# Side-chain preferences of a nanobody at the strand face of a Dysgonomonas PepSY protein

## The target and its site

The target is a PepSY domain-containing protein from Dysgonomonas, and the sequence used may represent a single domain of it. The site lies on its β-strands, where hydrophobic residues such as Ile49, Val73 and Val75 sit among the polar Gln52, Thr64 and Thr66 and the charged Lys47, Asp50, Lys68, Glu72 and Asp77.

Target sequence: MNKLHISFISMLMTLLLFSCKELTTEGLRQHIKEEITTEVAQINGVKVIDFQMVHEQGNYYNGTLTTKENGEVFVYDVIVTYDGSNYKWEIITE

The binder is a 119-residue nanobody (VHH).

Starting sequence: QVQLQESGGGLVQAGGSLRLSCAASGISGLEVVMAWYRQTPGKQRERIAIIISDDRIKYVDSVKGRFTISRDDAKNTMYLQMNSLIPEDTAVYYCNLIVVADDYHGTFWGRGTQVTVSS

Predicted starting complex, target first:
Amino acid sequence: MNKLHISFISMLMTLLLFSCKELTTEGLRQHIKEEITTEVAQINGVKVIDFQMVHEQGNYYNGTLTTKENGEVFVYDVIVTYDGSNYKWEIITE
Amino acid sequence: QVQLQESGGGLVQAGGSLRLSCAASGISGLEVVMAWYRQTPGKQRERIAIIISDDRIKYVDSVKGRFTISRDDAKNTMYLQMNSLIPEDTAVYYCNLIVVADDYHGTFWGRGTQVTVSS
């Protein structure tokens, strides 16, 4: 299966600074889902269906992203780091 | 209305096997992705197996080679065959279903079934 559409989404991610408080795992998940959804909306025929995330250890979280891309369903691993101030995410396309 | 019902949990000795089932209703004609999650006390729920199609299955490393996910589309039922069980597999196991139709999306969870592996 060709994952070319989602590979345009694999990019350096925006650091979001929240001045008042640390994010919970659910808060972080919602922010990242919104960011991925926004990036995907720029690509015709690609939709975010679901995003789940679990704290792995330390600053690392593991995400699961489900998309629909021109009628075909894909599931990607997403690597997330969050140090209490800054977070990054990367969709693993290979 | 989508409903999920897990069964097959229980108490088993280490080295034993169990087969979990997740019966789905209200999904006739819908394209779905199904998964098994588990939750141990003090930890967040983790995905252990996901089936997109018979040829597209993913497992976490801790269960590879011991657990097998499958589904029977005629019965709208997903299974988890759990072999060579160890005490670390003790958890509540949850069925997860995502409706991935173009004009309708939804994420659904079962109530969970307890699996306890004794030494």

All structures and binding effects described here are computed rather than measured. Residues are numbered sequentially along each chain, not by an antibody scheme. Substitutions are always in the binder, and each variant is compared with the parent sequence, the best design up to that point.

## CDR2 and its neighbouring loops

With Ile52→Trp in place, the target is predicted to be engaged far worse than by the parent sequence. Ile52, in CDR2, rests against target Val73 and Val75, whereas the variant yields no reliable binding arrangement. The larger indole may be hard to accommodate in this background, and Ile52 stays.

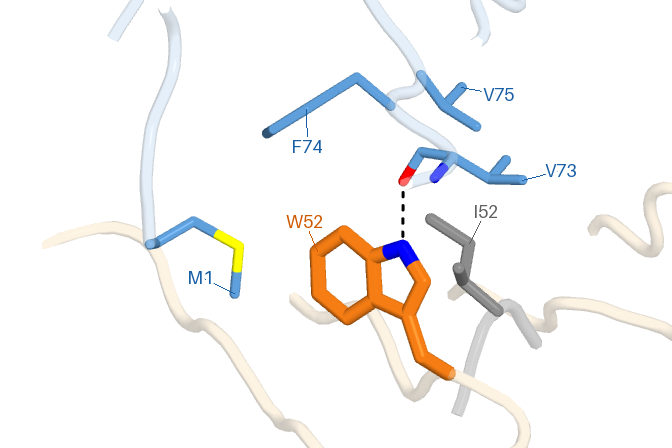
Ile52→Trp near target Val73, Phe74, Val75 and Met1, with the old side chain gray, the new one orange and target residues blue, as in the other close-ups. These views use one predicted model apiece and draw its polar contacts as dashes; the text counts only contacts that most of the models share.

Predicted binding strength for the Lys58→Arg/Val100→Gly/Asp102→Ala variant is lower than for the parent sequence. In the parent, Lys58 of CDR2 hydrogen-bonds to the backbone of target Val75. In CDR3, Val100 lies against target Val73 and bonds through its backbone to target Lys68, while Asp102 pairs with that lysine and makes a backbone hydrogen bond to target Lys47. The variant cannot be placed with confidence and is dropped, with no single substitution identifiable as the cause.

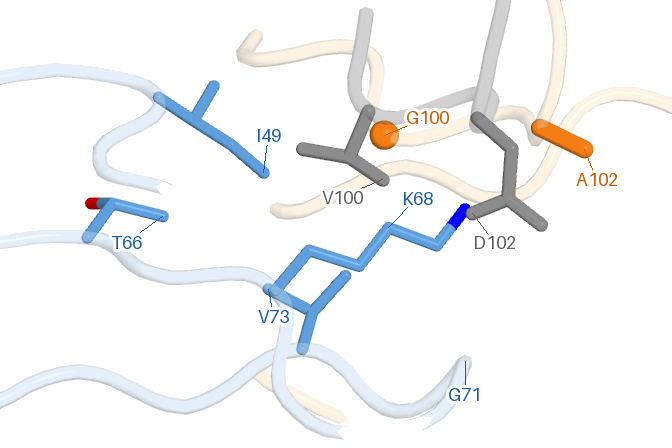
Val100→Gly and Asp102→Ala, shown with target Ile49, Thr66, Lys68 and Val73.

Under Glu31→Asn/Ile50→Val/Ile52→Thr, interaction with the target is expected to be essentially unaffected. Asn31 in CDR1 gives up the salt bridge to target Lys68, Thr52 only grazes target Val73 and Val75, and Val50 preserves the packing on the latter. Binder Arg56 and Lys58 gain packing on target Phe74 and Val75, respectively, which may offset the losses. The parent is kept.

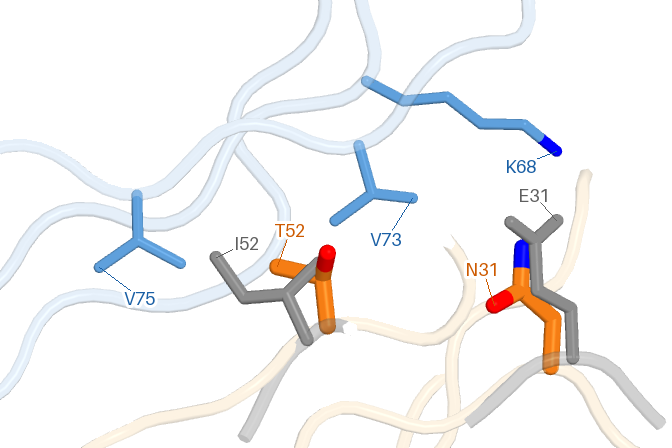
Ile52→Thr and Glu31→Asn beside target Lys68, Val73 and Val75.

## CDR3 at target Asp50 and Gln52, and the adjoining valines

Swapping in Thr107→Pro gives a stronger predicted binder of the target. Thr107, in CDR3, hydrogen-bonds to target Asp50; the proline instead packs against target Gln52, which also gains a hydrogen bond from binder Asn96. Binder Asp102 loses its salt bridge to target Lys68, and binder His105 leaves target Ile49. Proline restricts the backbone and may hold the loop in a shape suited to this strand. The variant becomes the parent sequence.

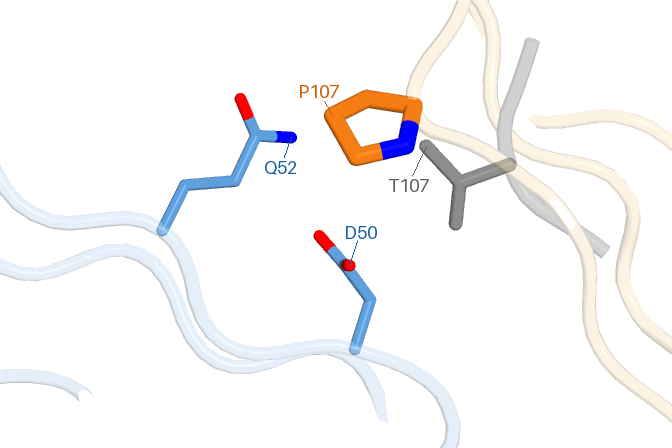
Thr107→Pro opposite target Asp50 and Gln52.

With Ile52→Trp placed in this new parent, modelled engagement of the target is far worse. The isoleucine here contacts target Val73, Phe74 and Val75, while the tryptophan variant again lacks a dependable pose. Pro107 alone does not make the indole acceptable, and the variant is set aside.

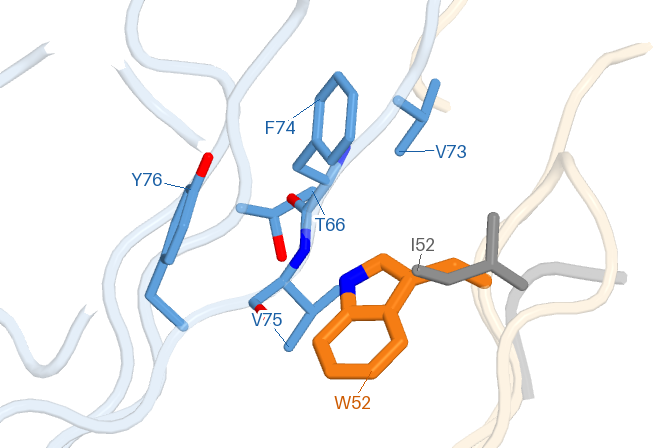
Ile52→Trp, with the variant laid onto the earlier design's pose near target Thr66 and Val73 through Tyr76.

Computed binding strength for the Pro107→Glu variant seems lower than for the parent sequence. Glutamate packs against target Gln52 and hydrogen-bonds to it, but brings a negative charge close to target Asp50, and binder Asn96 loses its own bond to the glutamine. Repulsion and the loss of proline's constraint probably outweigh the new bond, so Pro107 remains.

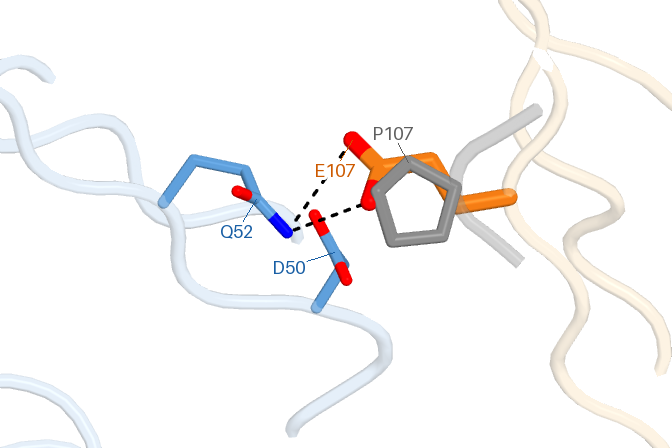
Pro107→Glu next to target Asp50 and Gln52.

Under Val33→Leu/Arg56→Asn/Tyr104→Val, interaction with the target is predicted to be strongly disfavoured. Val33 in CDR1 lightly touches target Thr66, Val73 and Val75. Arg56 in CDR2 pairs with target Glu72, bonds to the backbone of target Val73 and leans on target Phe74, while Tyr104 in CDR3 packs against and hydrogen-bonds to target Asp50. No credible pose emerges for the variant, which is discarded. Crowding by leucine and loss of the arginine's charge are both plausible causes.

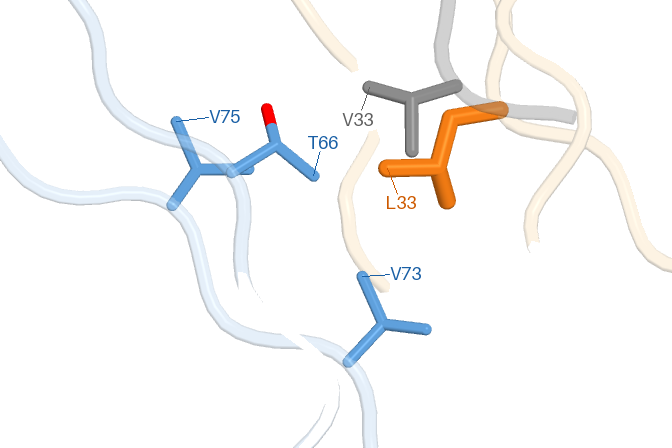
Val33→Leu facing target Thr66, Val73 and Val75.

Swapping in Tyr104→Pro alone leaves the binder about equally good in the prediction. The tyrosine's contacts with target Asp50 give way to proline packing on target Ile49. Binder Val100 trades packing on target Lys68 for a backbone hydrogen bond to it, and binder Asp102 loses a salt bridge to target Lys47. The tyrosine thus appears replaceable, although the parent is retained.

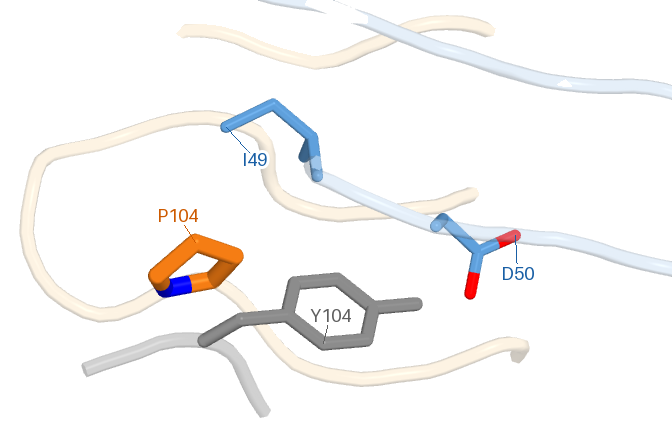
Tyr104→Pro alongside target Ile49 and Asp50.

With Ile98→Val in place, the target is predicted to be engaged better than by the parent sequence. Ile98 in CDR3 packs against target Asp50 and Thr66, whereas valine, one carbon smaller, retains only the aspartate contact. A closer fit against these polar residues is possible, but the contacts do not explain the gain. Val98 is carried forward with Pro107.

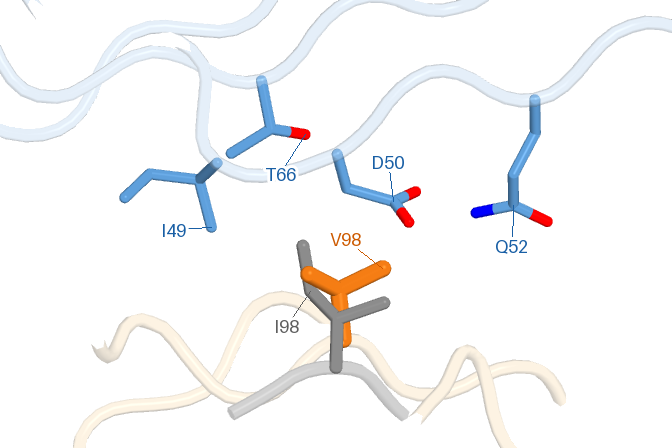
Ile98→Val among target Ile49, Asp50, Gln52 and Thr66.

## CDR2 over target Val73 and Val75

Predicted binding strength for Ile52→Trp in the Val98 background is far lower than for the parent sequence. The binder shifts, and position 52 moves from target Val73 and Val75 to target Glu34 and Glu35. Binder Glu31 and Arg56 lose their salt bridges to target Lys68 and Glu72, and binder Ile50 leaves target Val75. The indole appears to dislodge this binder from its site, and the parent is unchanged.

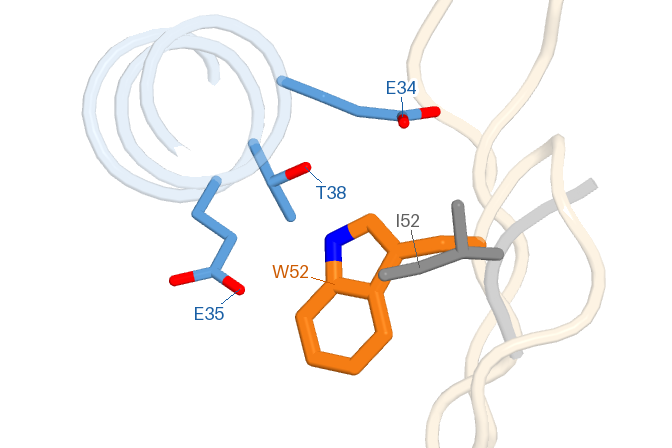
Ile52→Trp near target Glu34, Glu35 and Thr38, with the old binder laid onto the new pose.

Under Ile52→Trp/Asp54→Pro/Val100→Ala, interaction with the target is expected to be favoured. Trp52 now covers target Val73 and Val75 and hydrogen-bonds to the Val73 backbone, which an isoleucine side chain cannot do. Position 54 in CDR2 makes no lasting target contact before or after. Ala100 keeps the packing on target Val73, gives up that on target Ile49 and Lys68, and bonds through its backbone to the lysine. Binder Lys58 gains a salt bridge to target Asp77, while binder Ile50 draws away from target Val75.

Since tryptophan alone does poorly in the same parent, one or both accompanying substitutions seem to enable it. Proline may shape CDR2, or alanine may let the binder settle differently, but their roles are not separated. All three enter the parent sequence.

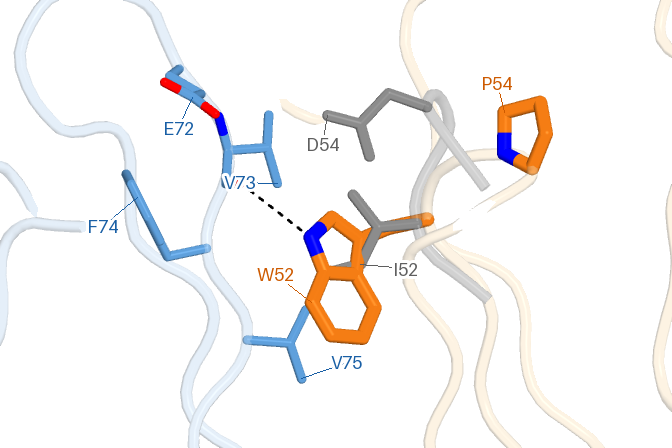
Ile52→Trp and Asp54→Pro by the target strand from Glu72 to Val75.

## The CDR2 and CDR3 sides of the interface

Swapping in Pro107→Thr makes the binder a weaker predicted partner for the target. Threonine recovers its hydrogen bond to target Asp50, but the packing on target Gln52 and the bond from binder Asn96 to that glutamine disappear. Binder Asp102 also switches from target Lys47 to target Lys68. The preference for proline therefore holds in a second background, and it stays.

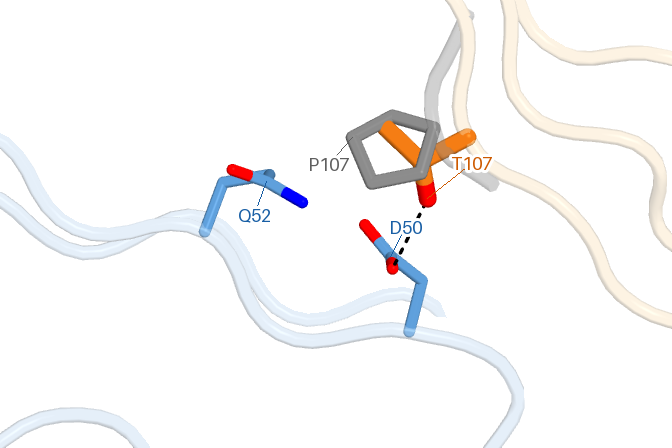
Pro107→Thr with target Asp50 and Gln52.

With Lys58→Tyr in place, the target is engaged worse in the model than by the parent sequence. Lysine forms a salt bridge with target Asp77, whereas the neutral tyrosine merely brushes target Val75. Such light contact probably cannot replace the charge pair, and Lys58 is kept.

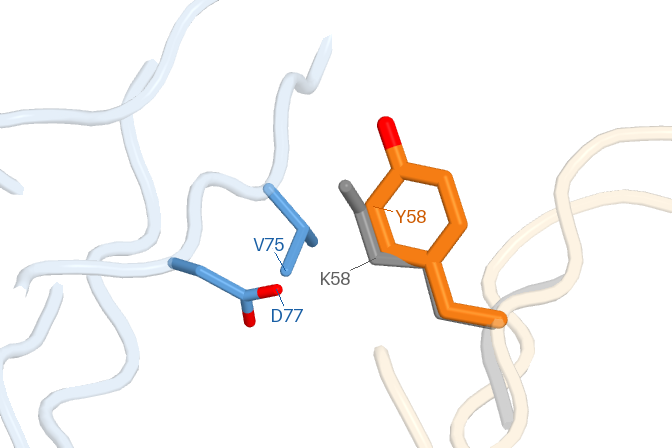
Lys58→Tyr near target Val75 and Asp77.

Computed binding strength for the Pro107→Ile variant is far lower than for the parent sequence. Isoleucine packs against target Asp50 instead of target Gln52. Binder Asp102 again exchanges target Lys47 for target Lys68, and framework Gln44 of the binder loses contact with target His55. Hydrophobicity alone does not appear to reproduce proline's effect, and a bulky apolar group may sit poorly against a carboxylate. The variant is not taken further.

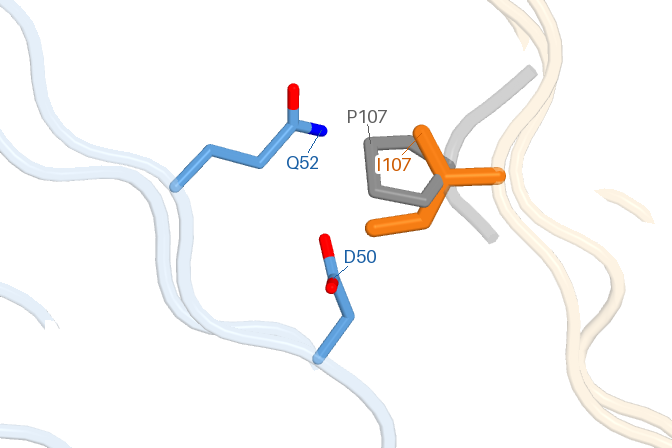
Pro107→Ile in front of target Asp50 and Gln52.

Under Trp52→Ala/Arg56→Val/Lys58→Ser, predicted interaction with the target is strongly disfavoured. Ala52 lacks the indole's hydrogen bond and scarcely reaches target Val73. Val56 and Ser58 forfeit the salt bridges to target Glu72 and Asp77, the valine skimming target Val73 and Val75 and the serine making no stable contact. New packing by binder Arg47 and Ile50 does not appear to compensate. The loss cannot be divided among the three substitutions, and none is adopted.

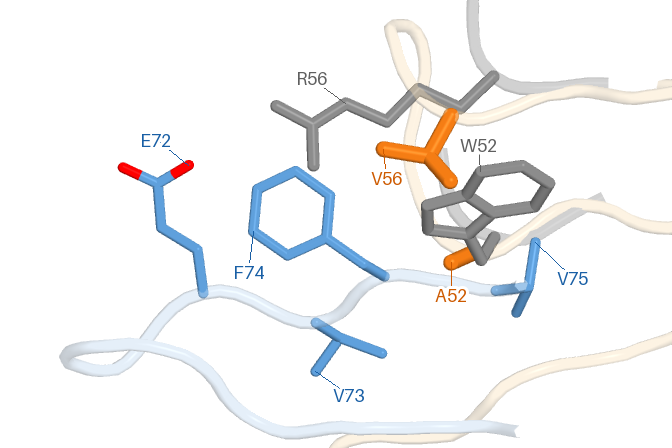
Trp52→Ala and Arg56→Val above target Glu72 through Val75.

Swapping in Trp52→Ile is predicted to leave a weaker binder of the target. Isoleucine still packs against target Val73 and Val75, and binder Arg47 and Ile50 gain packing on target Thr64 and Val75, respectively, but the hydrogen bond to the target Val73 backbone is gone. Tryptophan thus contributes in its own right once Pro54 and Ala100 are present, plausibly through that bond and its broader surface. It is retained.

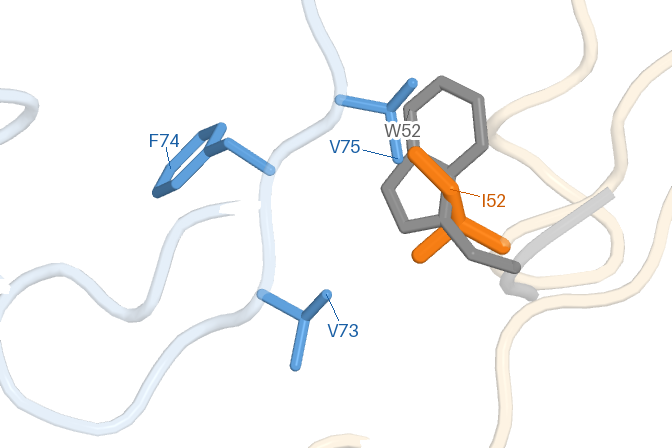
Trp52→Ile against target Val73, Phe74 and Val75.

With Asn96→Leu/Ala100→Gln/Pro107→Arg in place, predicted engagement of the target is far worse than for the parent sequence. These CDR3 substitutions replace both partners of target Gln52, the hydrogen-bonding Asn96 and the packing Pro107, and put a longer side chain where Ala100 meets target Lys68 and Val73. Any of them could be responsible, as the variant has no trustworthy pose to inspect. The parent stands.

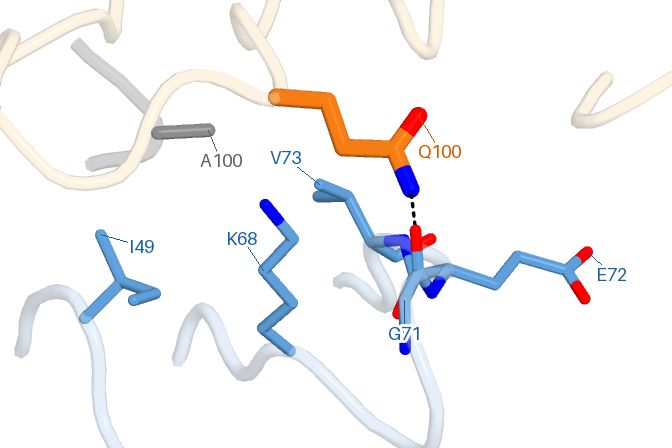
Ala100→Gln among target Ile49, Lys68, Glu72 and Val73.

Binding strength for the Ile50→Leu variant is computed to be lower than for the parent sequence. Ile50 in CDR2 only lightly touches target Thr64 and Val75. Leucine packs more fully on the valine, yet binder Gln44 loses its contact with target His55. Its different branching may nudge the binder out of position, although the contacts leave the cause uncertain. Ile50 is kept.

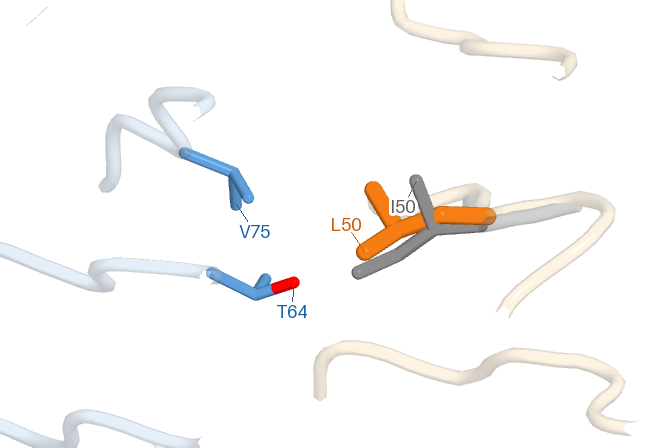
Ile50→Leu close to target Thr64 and Val75.

## The interface as a whole

The best design overall carries Ile52→Trp/Asp54→Pro/Ile98→Val/Val100→Ala/Thr107→Pro. It is predicted to bind far better than the starting nanobody, with a confidently modelled interface.

Final sequence: QVQLQESGGGLVQAGGSLRLSCAASGISGLEVVMAWYRQTPGKQRERIAIIWSPDRIKYVDSVKGRFTISRDDAKNTMYLQMNSLIPEDTAVYYCNLVVAADDYHGPFWGRGTQVTVSS

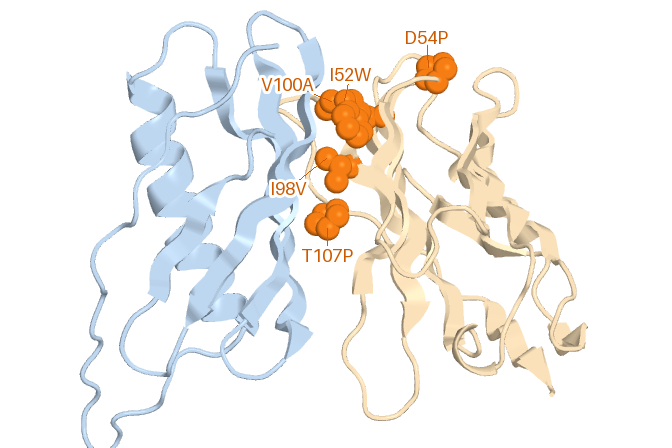
The final complex, with the target pale blue, the binder pale orange and the side chains that differ from the start as orange spheres.

The predictions favour hydrophobic cover for target Val73 and Val75, supplied by binder Trp52 with help from Val33 and Ala100. Tryptophan also hydrogen-bonds to the target backbone, but is preferred only in the background containing Pro54 and Ala100; without that pair, isoleucine does far better.

Complementary charges surround this patch. Binder Arg56 meets target Glu72, binder Arg47 and Lys58 meet target Asp77, and binder Glu31 and Asp102 meet target Lys68 and Lys47, respectively. Of these, Lys58 has the most direct support from a single substitution. Opposite target Asp50 and Gln52, the predictions favour compact binder residues: valine at 98 and proline at 107, with Asn96 hydrogen-bonding to the glutamine. Binder position 104 accepts either tyrosine or proline in the background examined.

The predictions argue against an acidic or bulky apolar side chain at binder position 107, leucine at 50, stripping CDR2 of its aromatic and basic side chains, and introducing Trp52 without its accompanying substitutions.